# Changes to a minibinder against an ERCC4 domain-containing protein

The target is an ERCC4 domain-containing protein from a Thermoleophilaceae bacterium.

Target sequence: MDTRERYPYRFAGRPVERPRVALPAGDYAVRDGDRVVAAVERKTLENFATSAVDGSIGLQMTELATLEAAAVVVEGRYSELFKLERVEAGFVPELVARLQVRHPGVPIVFAESRKLAEEWTYRFLARASVELGTGL

Starting binder: MSKYVEWLIRMFKKDSKELVELLKKGLKTERDRLIARYLYDEAIDYGRSALRNAIEEEERRRR

Every structure and outcome here is a computed prediction, and none rests on a binding measurement.

## Round 1: M to F at position 11, D to P at position 45

Together these changes make predicted binding far weaker. In the starting design, binder M11 on helix 1 rests against target D54, and D45 on helix 2 forms salt bridges with target R98 and R102. The variant has no reliable pose. Proline removes the charge and tends to disrupt helices, but the bulkier F11 may also contribute. The starting design remains the current lead.

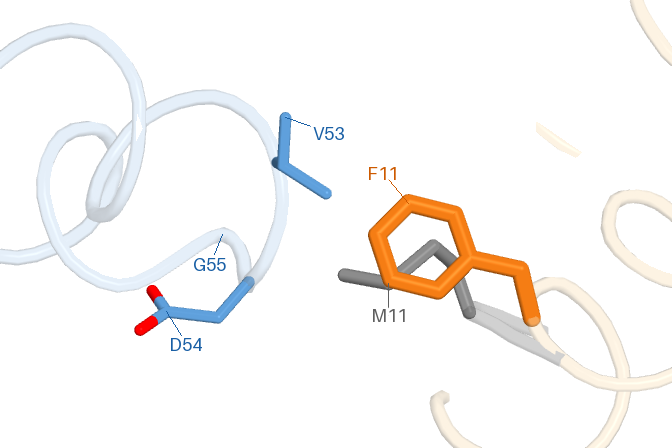
M to F at position 11, overlaid on the lead's pose near target V53, D54 and G55, with the old side chain gray, the new one orange and target residues blue. The close-ups each come from a single predicted structure, whose polar contacts are dashed; the text counts only contacts that most of the models share.

## Round 2: L to M at position 34

Predicted binding is essentially unchanged. Binder L34, on helix 2, lies against target T62, E63 and T66, while M34 keeps only E63. A flexible hydrophobic side chain seems an adequate substitute, but without a gain the lead keeps leucine.

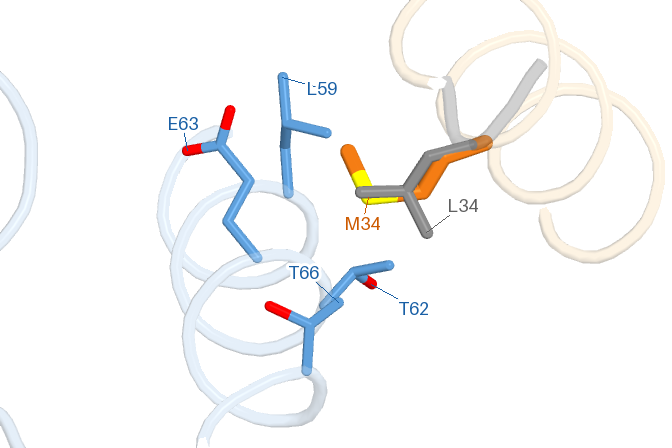
L to M at position 34, beside target L59, T62, E63 and T66.

## Round 3: Y to F at position 4

The variant is predicted to bind far more weakly and is dropped. Binder Y4, on helix 1, packs against target F91, and with F4 the model cannot place the binder confidently. Only a hydroxyl is removed, and it has no hydrogen bond to the target, so the contacts do not explain the loss.

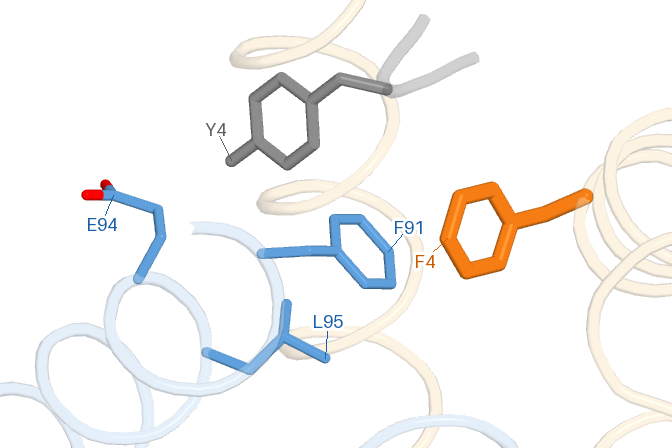
Y to F at position 4, overlaid on the lead's pose near target F91, E94 and L95.

## Round 4: D to I at position 45

Predicted binding weakens, and D45 stays. Its carboxylate pairs with target R98 and R102, which isoleucine cannot do, and the variant's pose is uncertain. The lost charge is a likely cause.

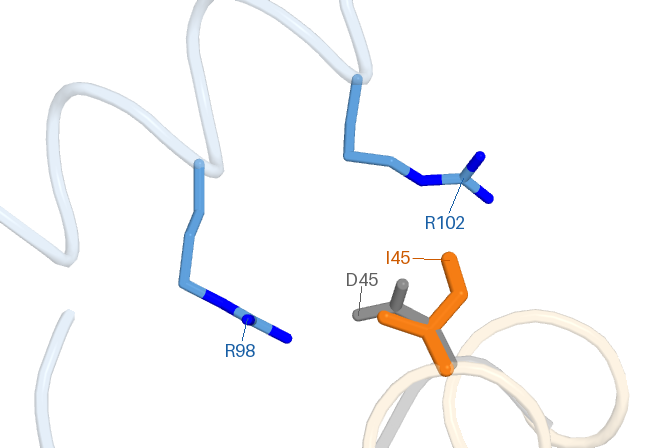
D to I at position 45, with target R98 and R102.

## Round 5: E to F at position 42

The result is much weaker predicted binding. Binder E42 sits a helical turn from D45 and forms salt bridges with the same target arginines, R98 and R102. Phenylalanine puts a large neutral ring at this charged site, which probably explains why no dependable pose emerges. The lead keeps E42.

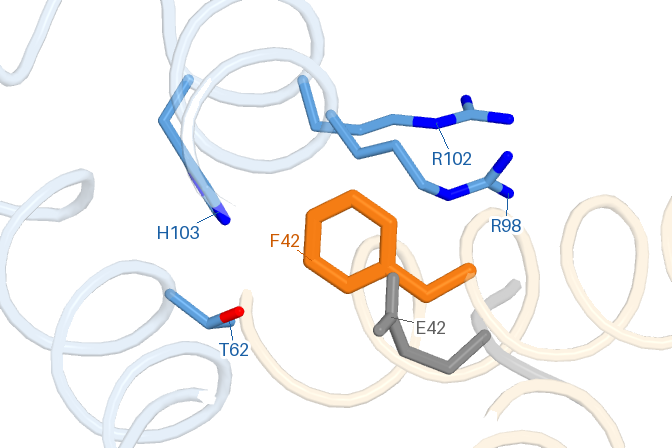
E to F at position 42, among target T62, R98, R102 and H103.

## Round 6: Y to I at position 38, E to R at position 42

Predicted binding is far weaker with this pair, and neither change is kept. Binder Y38, on helix 2, lies against target G58, L59 and T62 and hydrogen bonds to the backbone of G55 and L59. Isoleucine's side chain cannot hydrogen bond, and R42 would bring positive charge toward the target arginines. Either change could account for the unresolved pose.

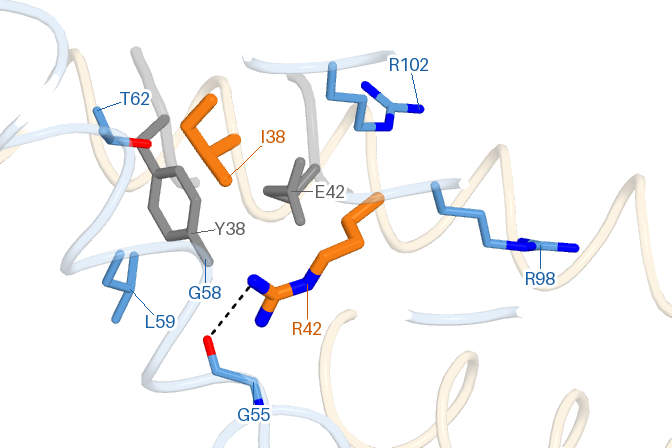
Y to I at position 38 and E to R at position 42, with target G55, G58, L59, T62, R98 and R102.

## Round 7: R to S at position 31

Serine gives weaker predicted binding, so R31 stays. This binder arginine, on helix 2, forms a salt bridge with target E63. Serine is short and neutral, and the variant's uncertain placement suggests that the bridge helps anchor the helix.

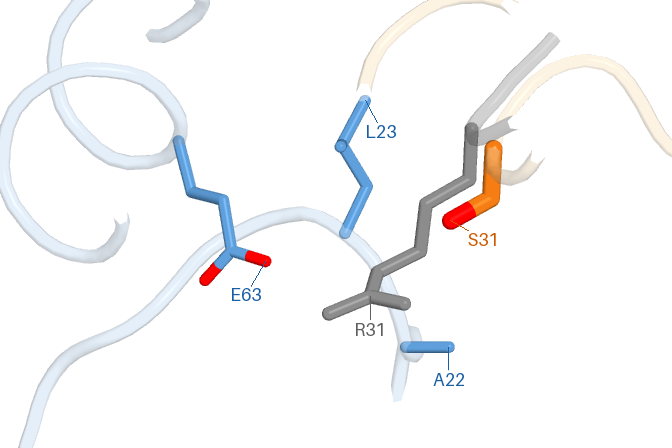
R to S at position 31, near target A22, L23 and E63.

## Round 8: E to Q at position 42

Predicted binding is weaker, and the lead stands. Glutamine nearly matches the shape of binder E42 but cannot form its salt bridges with target R98 and R102, and the pose becomes unreliable. This close comparison points to the negative charge itself as important.

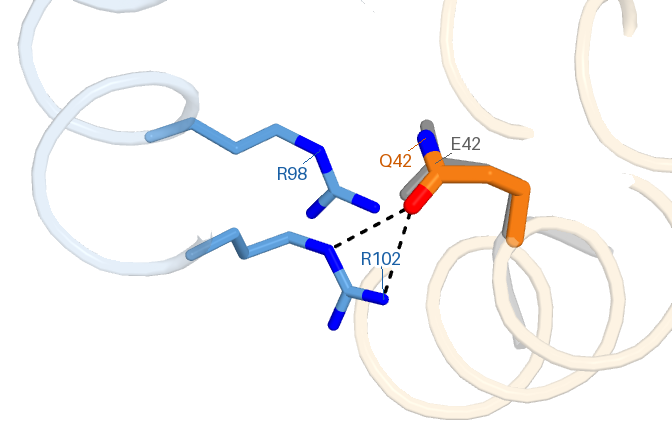
E to Q at position 42, facing target R98 and R102.

## Round 9: M to K at position 11, Y to W at position 46

The combination weakens predicted binding and is set aside. Binder M11 touches target D54, while Y46 on helix 2 both packs against and hydrogen bonds to target R98. Lysine might in principle pair with D54, and tryptophan offers a larger ring without the hydroxyl. With no trustworthy pose, their effects cannot be separated.

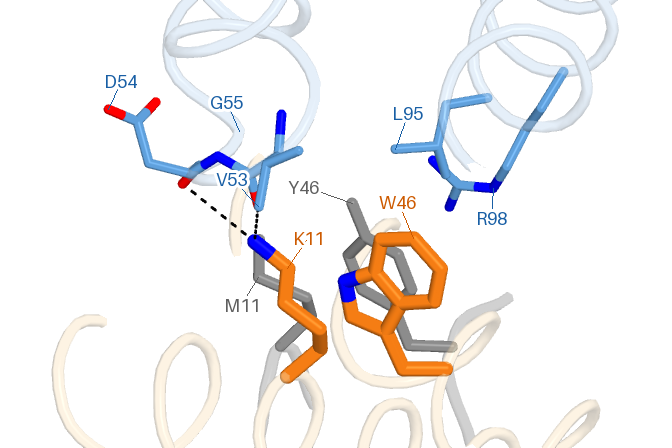
M to K at position 11 and Y to W at position 46, with target V53, D54, G55, L95 and R98.

## Round 10: D to M at position 45

Methionine leaves predicted binding weaker and is not adopted. It could conceivably lie along target R102, as binder D45 does, but cannot replace the salt bridges, and the pose is uncertain. Branched and flexible hydrophobic side chains fare alike here, again implicating charge.

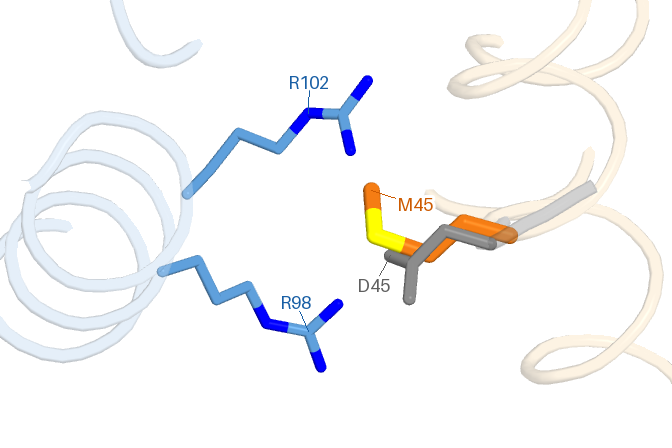
D to M at position 45, next to target R98 and R102.

## Round 11: E to Q at position 42, D to W at position 45

Again predicted binding is weaker, and the lead holds. The binder loses the acids that pair with target R98 and R102, and no settled pose appears. Q42 is already unfavorable alone, so the contribution of W45 is unclear, but its ring does not rescue the design.

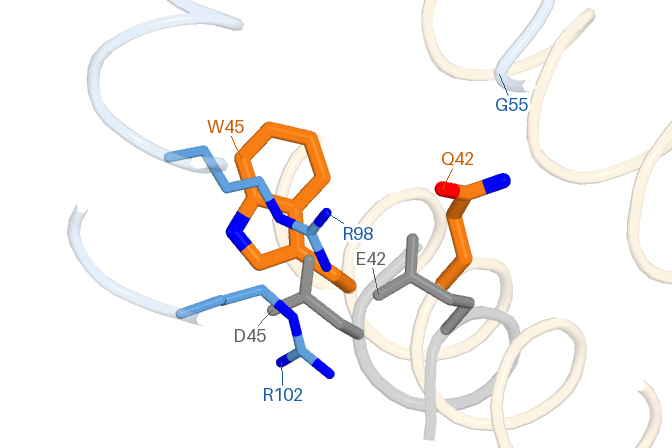
E to Q at position 42 and D to W at position 45, with target G55, R98 and R102.

## Round 12: Y to F at position 4, L to E at position 34

This variant has far weaker predicted binding and is discarded. Binder Y4 lies against target F91, and L34 against T62, E63 and T66; the variant cannot be placed reliably. E34 might repel target E63, but F4 alone causes a large loss, so the round says little about position 34.

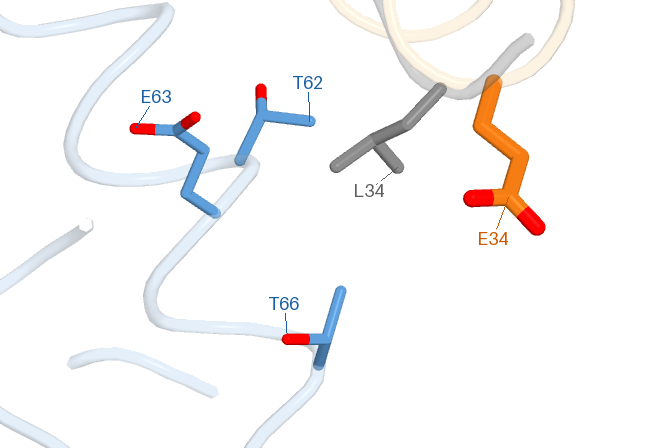
L to E at position 34, overlaid on the lead's pose near target T62, E63 and T66.

## Round 13: L to H at position 39, Y to G at position 40

Predicted binding is stronger, and this variant becomes the current lead. Neither helix 2 position contacts the target consistently, before or after. Elsewhere, binder K14 on helix 1 gains a hydrogen bond to the backbone of target D54. The changes may act indirectly by adjusting how the helices sit, though neither can be credited alone.

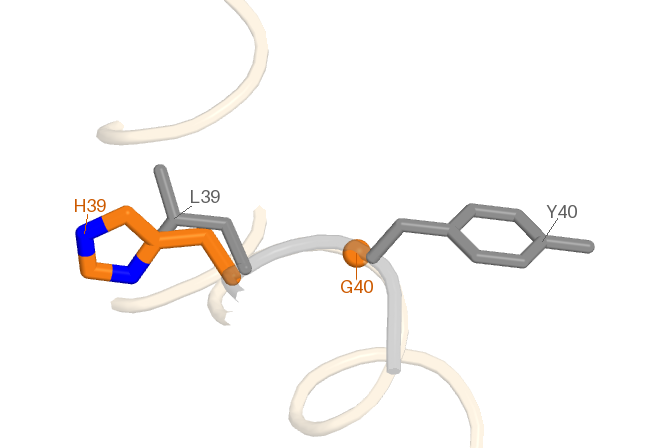
L to H at position 39 and Y to G at position 40, with no target residue close enough to draw.

## Round 14: M to R at position 11, I to Y at position 35

Predicted binding stays about level with the current lead, so neither change is carried forward. Binder R11 only grazes target A52 through G55, whereas M11 packs against D54. On helix 2, Y35 keeps I35's contact with target L59 and adds packing and a hydrogen bond with E63. Meanwhile, binder D41 loses its backbone hydrogen bond to target R102, and D45 loses its packing and salt bridge there. The gains and losses may cancel.

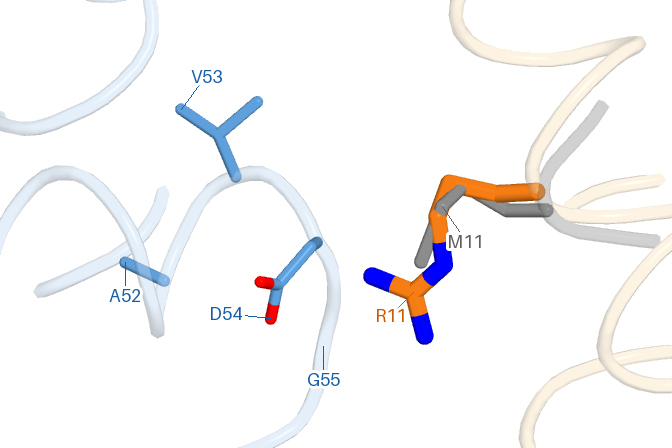
M to R at position 11, beside target A52, V53, D54 and G55.

## Round 15: W to Y at position 7

Tyrosine makes predicted binding stronger and joins H39 and G40 in the current lead. Binder W7, on helix 1, hydrogen bonds to the backbone of target V53 and packs against F91 and L95. Y7 preserves all of this and also packs against V53. The smaller ring may fit this hydrophobic patch more closely while still supplying a hydrogen bond donor.

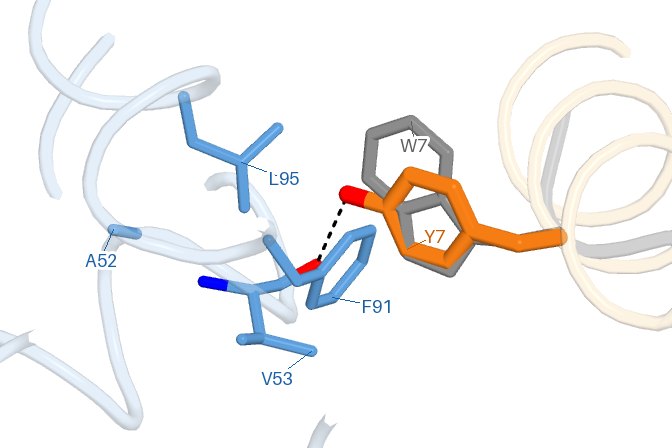
W to Y at position 7, among target A52, V53, F91 and L95.

## Round 16: Y to H at position 38

Predicted binding becomes much stronger, and the current lead takes on H38. Like Y38, it lies against target G58, L59 and T62 and hydrogen bonds to the L59 backbone. It gives up the bond to the G55 backbone and gains one to T62, while binder L34 regains contact with target E63. The compact polar ring plausibly suits the close approach to the target helix at G58.

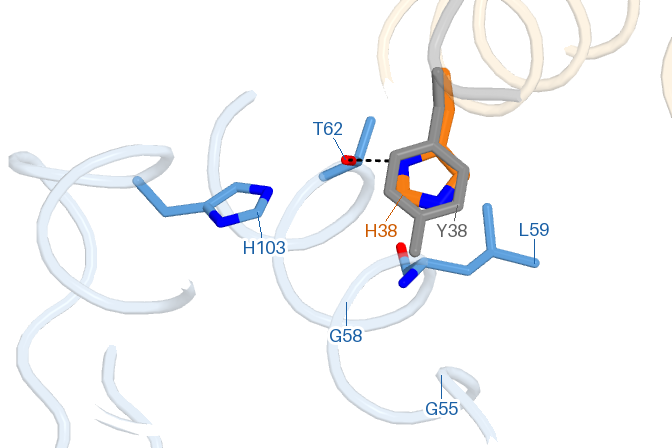
Y to H at position 38, with target G55, G58, L59, T62 and H103.

## Round 17: K to R at position 14, E to N at position 42

The pair yields far weaker predicted binding and is not kept. Binder R14 retains K14's hydrogen bond to the backbone of target D54, while N42 trades the salt bridges for a hydrogen bond to target R102. Binder I35 gains contact with target E63, but hydrogen bonds disappear between binder H38 and target L59, binder D41 and target R102, and binder Y46 and target R98. Earlier rounds make the lost charge the likelier cause, although R14 is not tested alone.

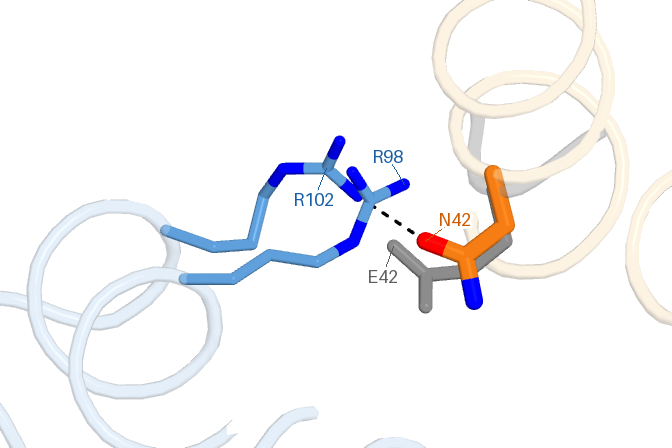
E to N at position 42, opposite target R98 and R102.

## What this target wants from a binder

The best design comes from round 16, carries Y7, H38, H39 and G40, and has a confidently modelled interface. Its predicted binding is far stronger than the starting design's.

Final binder: MSKYVEYLIRMFKKDSKELVELLKKGLKTERDRLIARHHGDEAIDYGRSALRNAIEEEERRRR

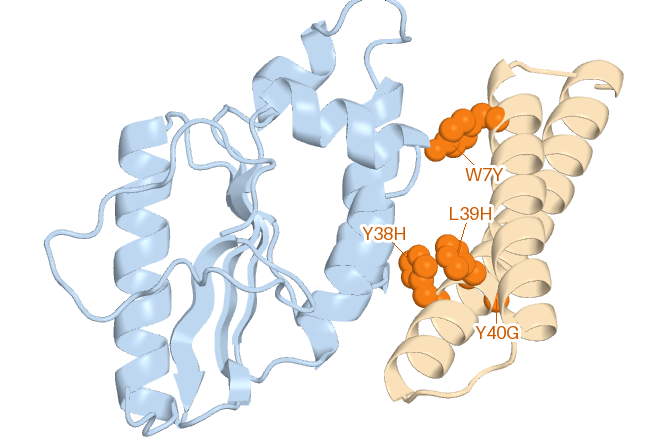
The final complex, with the target pale blue, the binder pale orange and side chains that differ from the start shown as orange spheres.

On binder helix 1, the predictions favor tyrosine at position 4, against target F91, and at position 7, where it packs against target V53, F91 and L95 and bonds to the V53 backbone. Binder K14 adds a hydrogen bond to the target backbone at D54.

On helix 2, they favor a long positive side chain at position 31 for target E63, leucine or methionine at 34, and a small hydrogen-bonding ring, histidine, at 38 against target G58, L59 and T62. Binder I35 rests on target L59. Target R98 and R102 call for acids at binder positions 42 and 45, supported by Y46 and the backbone of D41. H39 and G40 are favored as a pair despite lacking stable target contact.

The predictions argue against neutralizing position 42 or 45, shortening R31 to serine, or removing the hydroxyl of Y4, however conservative that change looks.